An antibody Fv modelled against a bacterial arsenate reductase

The target was an arsenate reductase of the glutaredoxin type from Bacteriovoracales, possibly one domain of the full protein. The site comprised a glutamate-rich helix, the loop following it, and a neighbouring stretch at the C terminus. All structures here were predicted, and every reported effect rests on a computed assessment of the interface rather than a measurement.

Target sequence: MKKAILIHNPRCSKSRGAKEILEEQGIEFDTIDYLKDGLKEKLLSHLPSLLGLTYKEMVREKEDVYKELGLSNKNPSDKEWIQILMKHPILIERPIFIYGERAVVARPSELVTSIL

Starting Fv, heavy chain (HC) and light chain (LC): VH: QVQLTESGPGLVAPSQSLSITCTVSGFSLSDAWIHWVRQPPGKGLEWLVVISSSGTTYYNSALKSRLSISKDNSKSQVFLKMNSLQTDDTAMYYCARLLKKDYWGQGTTLTVSS VL: DIELTQSPATLSVTPGDSVSLSCRASQSIGKVLHWYQQKSHESPRLLIKYASTRMSGIPSRFSGSGSGTDFTLSINSVETEDFGMYFCQQSFGFPYTFGGGTKLEIK

Predicted starting complex, target first:
Amino acid sequence: MKKAILIHNPRCSKSRGAKEILEEQGIEFDTIDYLKDGLKEKLLSHLPSLLGLTYKEMVREKEDVYKELGLSNKNPSDKEWIQILMKHPILIERPIFIYGERAVVARPSELVTSIL
Amino acid sequence: QVQLTESGPGLVAPSQSLSITCTVSGFSLSDAWIHWVRQPPGKGLEWLVVISSSGTTYYNSALKSRLSISKDNSKSQVFLKMNSLQTDDTAMYYCARLLKKDYWGQGTTLTVSS
Amino acid sequence: DIELTQSPATLSVTPGDSVSLSCRASQSIGKVLHWYQQKSHESPRLLIKYASTRMSGIPSRFSGSGSGTDFTLSINSVETEDFGMYFCQQSFGFPYTFGGGTKLEIK
């Protein structure tokens, strides 16, 4: 059975749309409300490879926290990124659907089916 | 006892518009996606459109300019409209729950003839 | 749009024969392909979802296989109630699409 996880923000329309599509497809998956519950260090360490992205590519550059931390002018290490994202999960682009050894940022929501 | 029932005009003239209603029972439209699929006589199935539980819509690319879908959750009804009908729109029209569920209406026949 | 091509268009068989129906997708769709049966004057019925998962109540003589672009529905020892139309359908991407169908008929 492949591991299936939706990193979810209930207040985001794309995230709600992704969840609806996965449910209609009949996919069994766990949902993480990442703003309430946070993301674990182990998951954050694997996200770039699962997504095929760098940490900088998977974050929301327009967030106030991004600017406050001066991230456009910094080059954080992977360990530094993990700590930043654990402290400030709002920075993470959402939704993220993980299916086995692949993941996608589902913007638009329909992209969740591309990795099934 | 899940049920979907299509009702429509039966016979329409070319260039007119189609309006078909799918009435559902045994489940809430706020928890379901309702698809429309048509089948010309003696031919295959053609997917038309879906409305999601939250009201998001996805359309057949070739027919998008002529189709619209809406629903009224409180009446348990989904409405399909198609403009500028031609004779090749003659078909059996089904509303259905697909994938997670497999429930189809009995279909309603539309004949487009002058 | 993702095109599904079914072959053959018609299969004429005797009850007891085993058959394979082909569905080919115009691009890779993983395993996100489903098989429907439609008997005369009936609505379609889902047989197999996600290439190989048989729906509850579907006889074990039906099986599905494939991934990517090439998919097969197999019927071992066709029974008289199996005659009718068979369609593949993808839900990998919108718009959803059906194949053109294969007619299974008595020889």

Residues are numbered sequentially along each chain, and those without an HC or LC label belong to the target. In the starting model, the HC lay against Glu20, Ile21 and Glu24, the LC reached Thr113, Ser114 and Leu116, and both chains met Gln25 and Glu110. Each variant was built on, and compared with, the best design so far, called the template.

The first variant had isoleucine in place of HC Ser53, glutamate in place of LC Gly93 and proline in place of LC Tyr96. The serine had hydrogen-bonded to Glu20 and the tyrosine to Gln25, while the glycine had no steady contact. It came out behind in the prediction. The isoleucine only grazed Glu20, the glutamate only grazed Thr113, and the proline made no lasting contact. Removing hydroxyls that served polar target residues probably contributed, though the changes could not be separated.

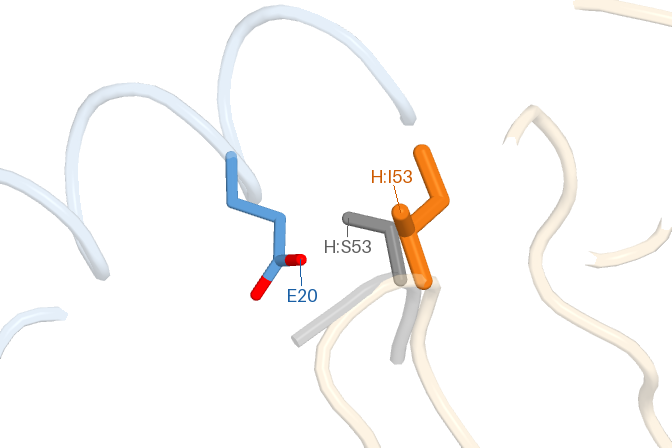
Isoleucine in place of HC Ser53 beside Glu20, with the old side chain gray, the new one orange and the target blue. The close-ups each come from a single predicted structure, whose polar contacts are dashed; the text goes by what most predictions agree on, which may be fewer bonds.

Next came lysine alone in place of HC Ser52, another hydrogen-bond partner of Glu20. This was predicted to be damaging. The lysine rested against Glu20 without bonding to it, and although HC Trp33 gained a bond to that glutamate, HC Leu99 lost touch with Glu24. Opposite charge was apparently no substitute for a short, well-placed hydroxyl.

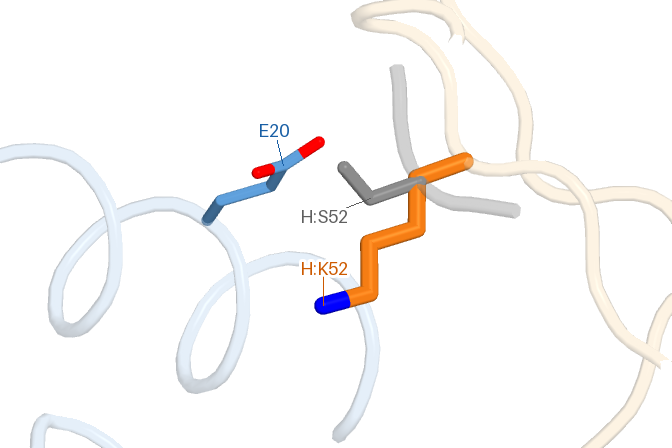
Lysine in place of HC Ser52, with Glu20.

Leucine was then tried in place of LC Met55, a CDR-L2 residue with no steady target contact. The variant came out ahead in the prediction and became the template. The leucine stayed clear of the target too, and LC Tyr50 lost some packing against Gln25, so the contacts did not explain the gain.

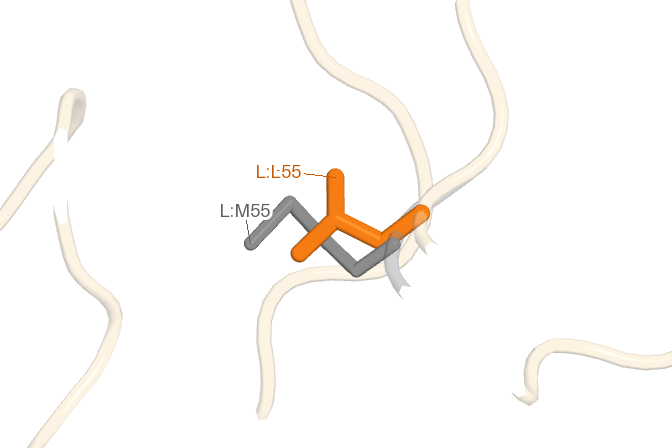
Leucine in place of LC Met55, with no target residue near enough to draw.

Another variant combined glutamine in place of HC Ser53, glutamate in place of HC Thr57 and tyrosine in place of LC Phe94. The serine had bonded to Glu20 through backbone and side chain, the threonine had no regular partner, and the phenylalanine had leaned on Glu110. The set was predicted to be advantageous and was carried forward whole. The glutamine lay along Glu20 and hydrogen-bonded to Glu23, the tyrosine kept a ring against Glu110, and the glutamate stayed out of contact. A longer neutral donor reaching another acidic residue was a plausible benefit, but it was not tested alone.

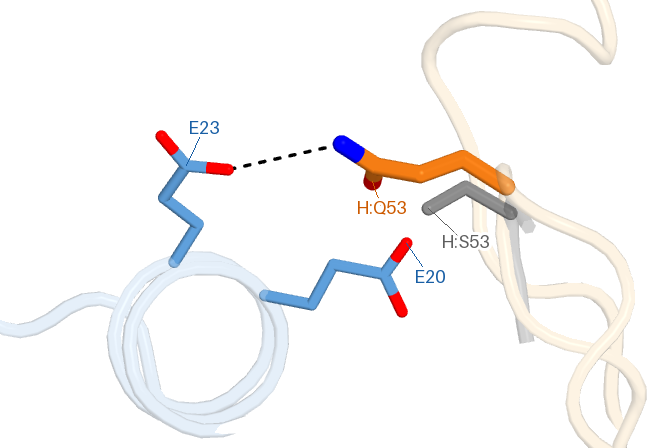
Glutamine in place of HC Ser53, with Glu20 and Glu23.

Leucine in place of LC Arg54 altered a CDR-L2 position that had not engaged the target. It was predicted to be tolerated, with no real gain, and the template stayed. The leucine made no contact either, suggesting that the interface had little use for this charge.

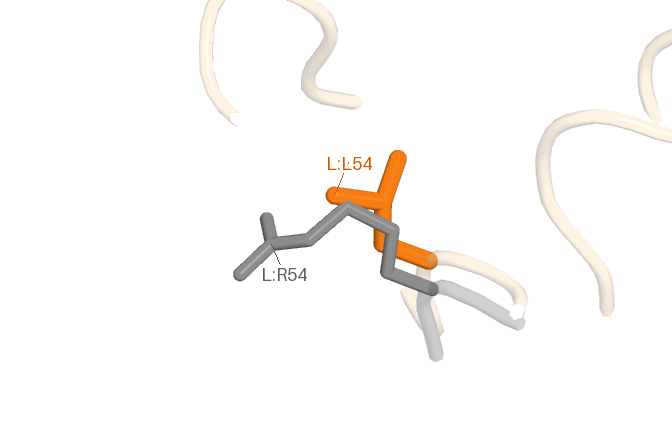
Leucine in place of LC Arg54, with no target residue in range.

Arginine in place of HC Gln53 was then combined with proline in place of HC Leu99 and threonine in place of HC Asp102. The glutamine had met Glu20 and Glu23, the leucine had pressed against Glu24 and Gln25, and the aspartate had no steady partner. This variant came out far behind in the prediction, with no reliable placement on the target. Arginine might seem suited to an acidic helix, but it arrived with a proline that could have distorted CDR-H3, so its own effect was unknown.

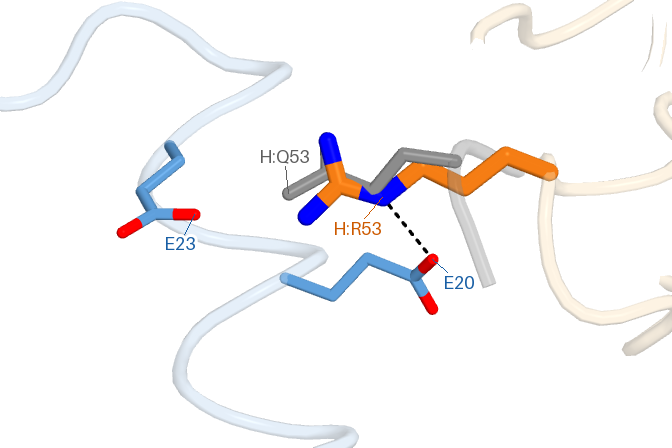
Arginine in place of HC Gln53, with Glu20 and Glu23.

The following variant carried proline in place of HC Ser54, arginine in place of HC Lys100 and glutamate in place of LC Tyr50. The serine had bonded to Glu20, the lysine had touched Gly26 and made a backbone-to-backbone bond with Glu24, and the tyrosine had bonded to Gln25. The combination was predicted to be severely damaging. Proline merely sat against Glu20, arginine kept only the Gly26 contact, and glutamate scarcely reached Gln25. HC Ser52 and HC Tyr58 also lost their bonds to Glu20 and Glu110. Proline has neither a hydroxyl nor a backbone NH to offer a carboxylate, which probably accounted for part of the loss.

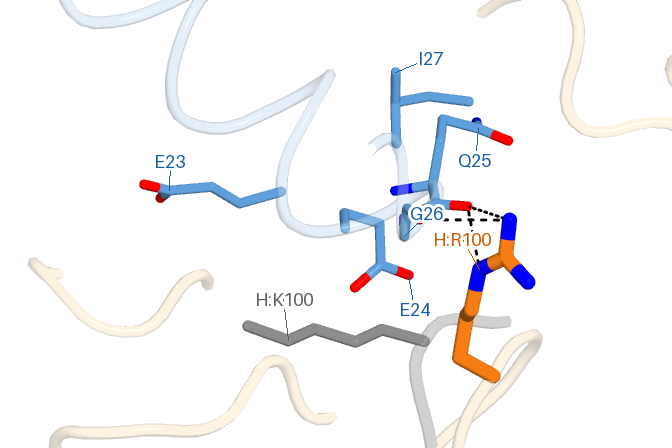
Arginine in place of HC Lys100, with the target from Glu23 to Ile27.

Threonine went in place of HC Ser30, a CDR-H1 residue with no steady hold on the target. The variant came out level in the prediction and was not kept. The threonine remained off the interface, as might be expected of so small a change, and a new bond from HC Trp33 to the Glu20 backbone brought no evident benefit.

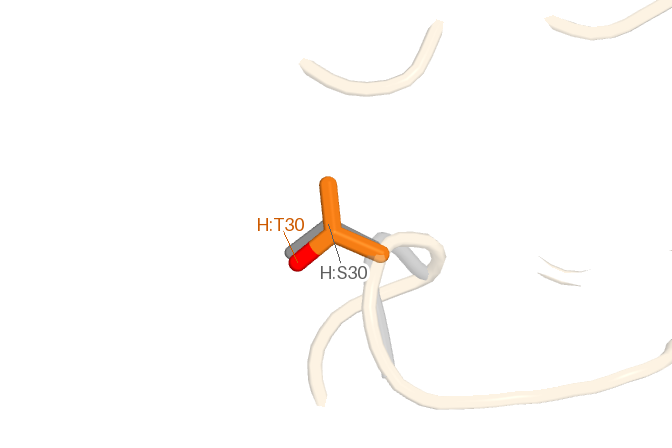
Threonine in place of HC Ser30, with no target residue close enough to show.

Then came tyrosine in place of HC Ser54, with leucine in place of both LC Tyr50 and LC Phe92. The first two had bonded to Glu20 and Gln25 respectively, while the phenylalanine lay against Ser114 and bonded through its backbone to Thr113. The prediction put this variant far behind. LC Leu92 kept that backbone bond and rested on Thr113, but HC Tyr54 only leaned on Glu20 and LC Leu50 just brushed Ile27. HC Gln53 lost its contacts as well, and HC Tyr58 its bond to Glu110. Bulk and hydrophobicity seemed poor replacements for the hydrogen bonds.

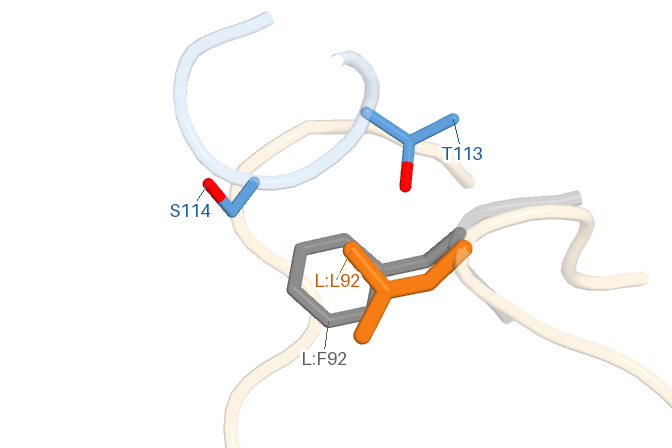
Leucine in place of LC Phe92, with Thr113 and Ser114.

Aspartate in place of HC Lys101 and proline in place of HC Asp102 were next joined by leucine in place of LC Arg54. None of the old residues had steadily touched the target. The variant was predicted to be advantageous, and all three changes entered the template. The new residues made no contact themselves, but HC Lys100 exchanged Gly26 for packing against Glu23 and Glu24, HC Leu99 left Glu24, and HC Trp33 bonded to the Glu20 backbone. Since the LC change had been neutral alone, the HC pair may have helped by reshaping the base of CDR-H3.

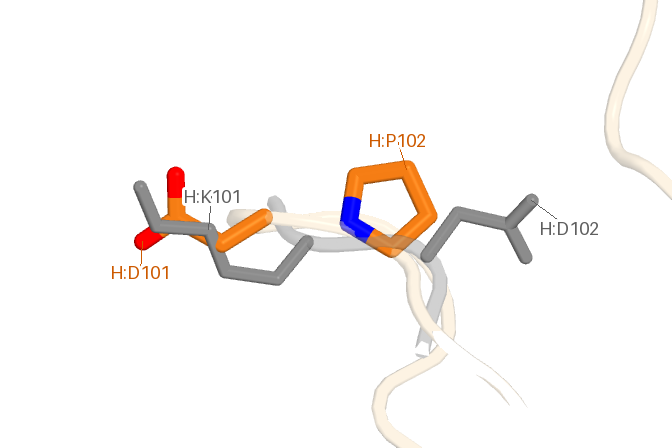
Aspartate in place of HC Lys101 and proline in place of HC Asp102, with no target residue near enough to draw.

A further variant had glutamate in place of HC Gln53, arginine in place of HC Lys100 and leucine in place of LC Tyr94. The glutamine had met Glu20 and Glu23, the lysine Glu23 and Glu24, and the tyrosine Glu110. It came out far behind in the prediction. The Fv shifted, the arginine only skimmed the target without the backbone bond to Glu24, and the leucine lost Glu110. The new glutamate sat close to Glu20 and Glu23, making charge repulsion a likely contributor.

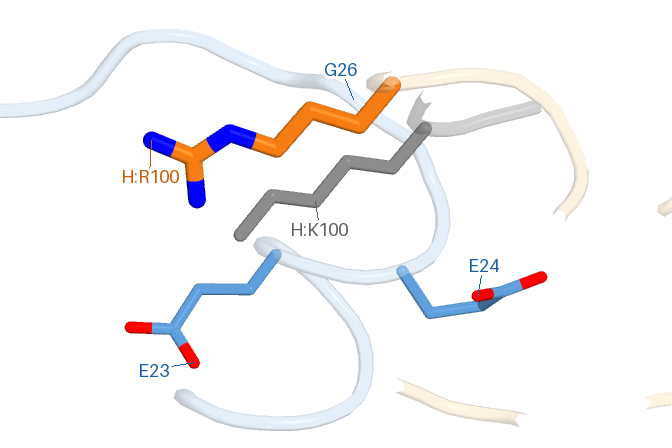
Arginine in place of HC Lys100, with Glu23, Glu24 and Gly26.

Glutamate in place of HC Gln53 was also paired with alanine in place of HC Lys100 and serine in place of LC Gly30. The HC residues had contacted the acidic helix, and the glycine had lightly touched Leu116. This was predicted to be heavily damaging, and no dependable complex emerged. Adding an acid and removing a base beside clustered glutamates would plausibly be unfavorable.

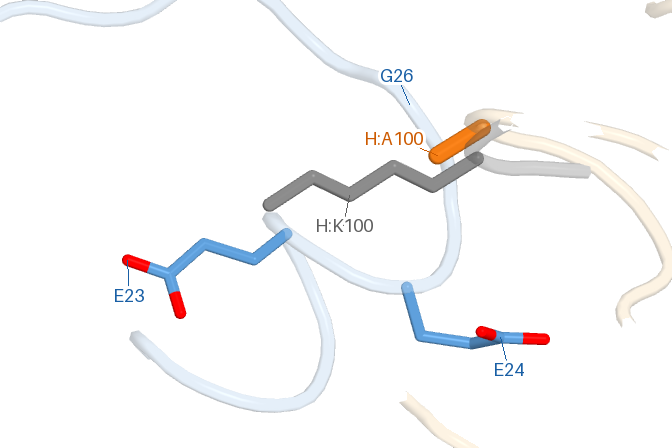
Alanine in place of HC Lys100, overlaid on the template's pose, with Glu23, Glu24 and Gly26.

Asparagine in place of HC Trp33 came with glutamine in place of LC Ser91 and leucine in place of LC Phe92. The tryptophan had covered Glu20, Ile21 and Glu24, the serine had bonded to Gln25, and the phenylalanine had met Thr113 and Ser114. The variant fell far behind in the prediction, its position on the target uncertain. Asparagine could hardly replace the indole's broad surface, though the LC changes may have mattered as much.

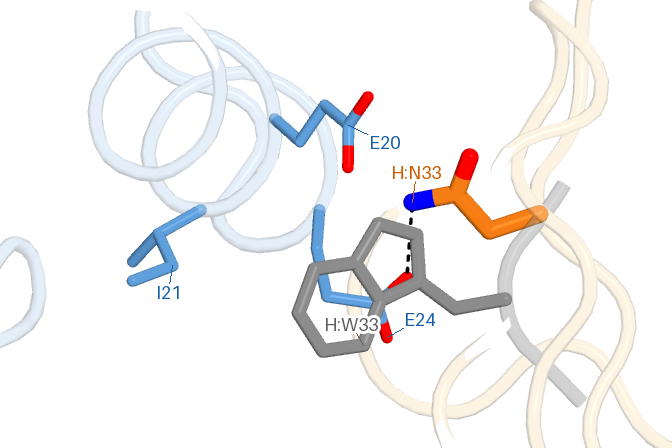
Asparagine in place of HC Trp33, with Glu20, Ile21 and Glu24.

Another combination put glutamate in place of HC Leu99, phenylalanine in place of LC Tyr50 and tryptophan in place of LC Phe92. The leucine had rested on Gln25, the tyrosine had bonded to Gln25 and touched Ile27, and the phenylalanine had lain over Thr113 and Ser114. Severe damage was predicted, with no trustworthy binding arrangement. Although both LC positions stayed aromatic, the hydroxyl serving Gln25 was gone and an acid had been placed near Glu24, either of which could have hurt.

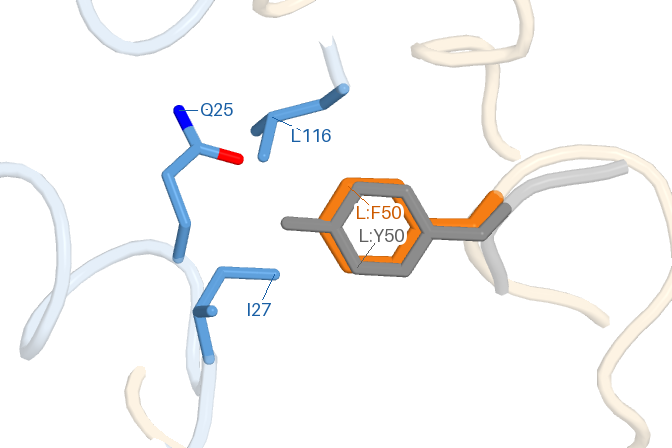
Phenylalanine in place of LC Tyr50, with Gln25, Ile27 and Leu116.

Leucine in place of HC Lys100 was tried with methionine in place of LC Ser91 and isoleucine in place of LC Phe92. The old residues had contacted Glu23 and Glu24, Gln25, and Thr113 and Ser114, respectively. The prediction left this variant far behind and unable to settle convincingly on the target. These aliphatic side chains probably matched the largely polar surface poorly.

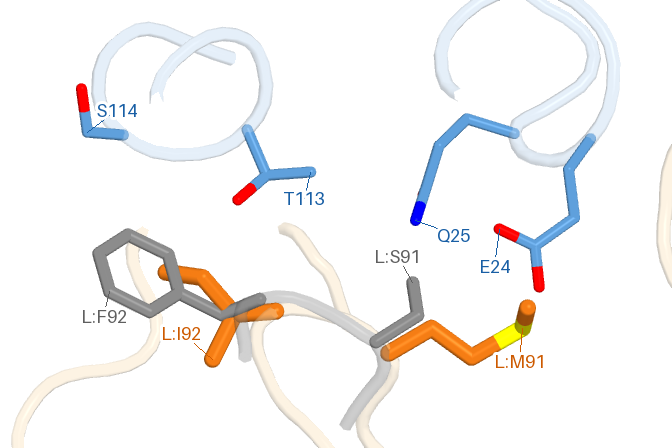
Isoleucine in place of LC Phe92 and methionine in place of LC Ser91, with Glu24, Gln25, Thr113 and Ser114.

Tyrosine in place of HC Thr56 accompanied glutamate in place of HC Tyr58 and serine in place of HC Leu99. The threonine had grazed Glu20, the original tyrosine had bonded to and leaned on Glu110, and the leucine had touched Gln25. This set was predicted to be strongly damaging and gave no reliable complex. An acid facing Glu110 and reduced packing around Gln25 were both possible causes.

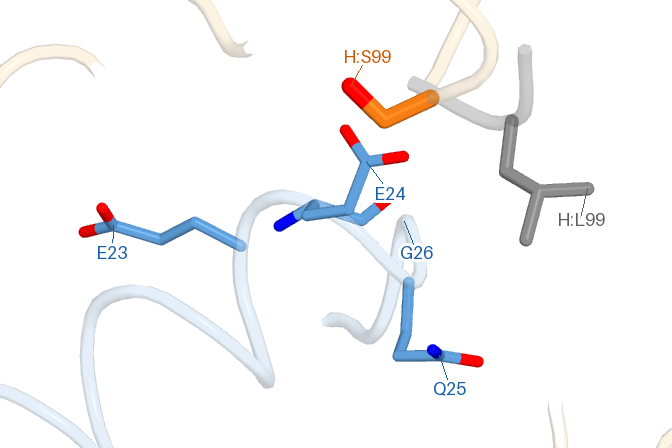
Serine in place of HC Leu99, overlaid on the template's pose, with the target from Glu23 to Gly26.

Asparagine in place of HC Gln53 was combined with isoleucine in place of HC Tyr58 and glutamine in place of LC Ser91. The old residues had hydrogen-bonded to Glu23, Glu110 and Gln25, respectively. The variant came out far behind in the prediction, and its placement was unresolved. Asparagine may have been too short, isoleucine had no hydroxyl, and glutamine may have crowded Gln25, but none was tested alone.

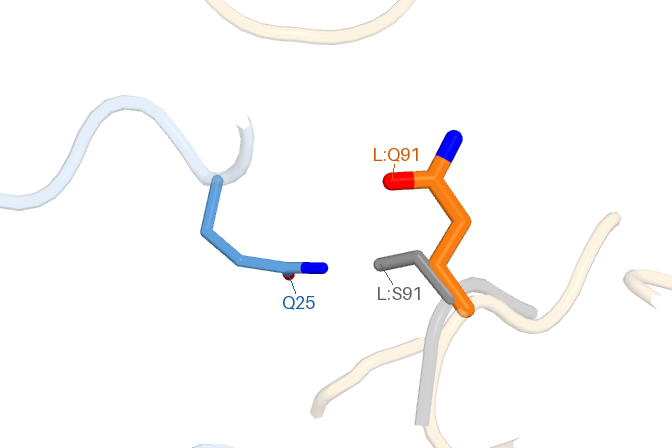
Glutamine in place of LC Ser91, overlaid on the template's pose, with Gln25.

The best design overall carried HC Gln53, HC Glu57, HC Asp101 and HC Pro102, together with LC Leu54, LC Leu55 and LC Tyr94. It came out far ahead of the start in the prediction, with a confidently modelled interface.

Final Fv: VH: QVQLTESGPGLVAPSQSLSITCTVSGFSLSDAWIHWVRQPPGKGLEWLVVISQSGTEYYNSALKSRLSISKDNSKSQVFLKMNSLQTDDTAMYYCARLLKDPYWGQGTTLTVSS VL: DIELTQSPATLSVTPGDSVSLSCRASQSIGKVLHWYQQKSHESPRLLIKYASTLLSGIPSRFSGSGSGTDFTLSINSVETEDFGMYFCQQSFGYPYTFGGGTKLEIK

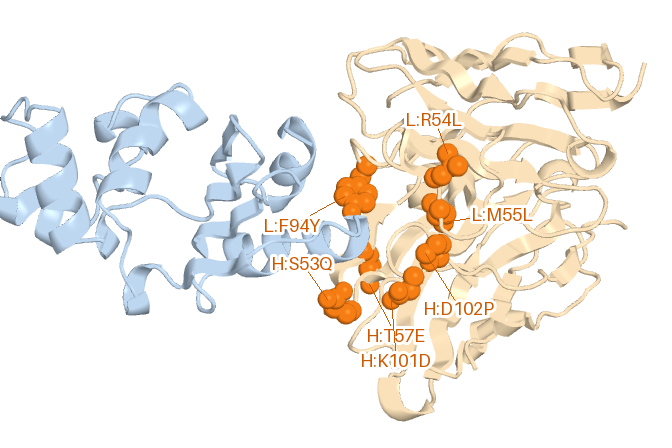
The final complex, with the target pale blue, the Fv pale orange and the side chains that differ from the start as orange spheres.

For this target, the predictions favored neutral hydrogen-bond donors supported by aromatic packing. Along the acidic helix, that meant small hydroxyls at HC Ser52 and HC Ser54 for Glu20, the longer amide of HC Gln53 for Glu23, and HC His35 and the backbone of HC Lys100 for Glu24, with HC Trp33 spread across the helix. Gln25 took hydrogen bonds from LC Tyr50, LC Ser91 and LC Tyr96, and hydrophobic support from HC Leu99. At the C terminus, the predictions favored the rings of HC Tyr58 and LC Tyr94 at Glu110 and LC Phe92 at Thr113 and Ser114, with LC Val32 against Leu116.

They disfavored acids facing the glutamates, lysine in place of HC Ser52, and the loss of hydroxyls or rings from these contacts, although most of that evidence came from combined changes. The favored designs kept most of the original network, extended it to Glu23, and otherwise changed mainly residues just off the interface, in CDR-L2 and at the base of CDR-H3.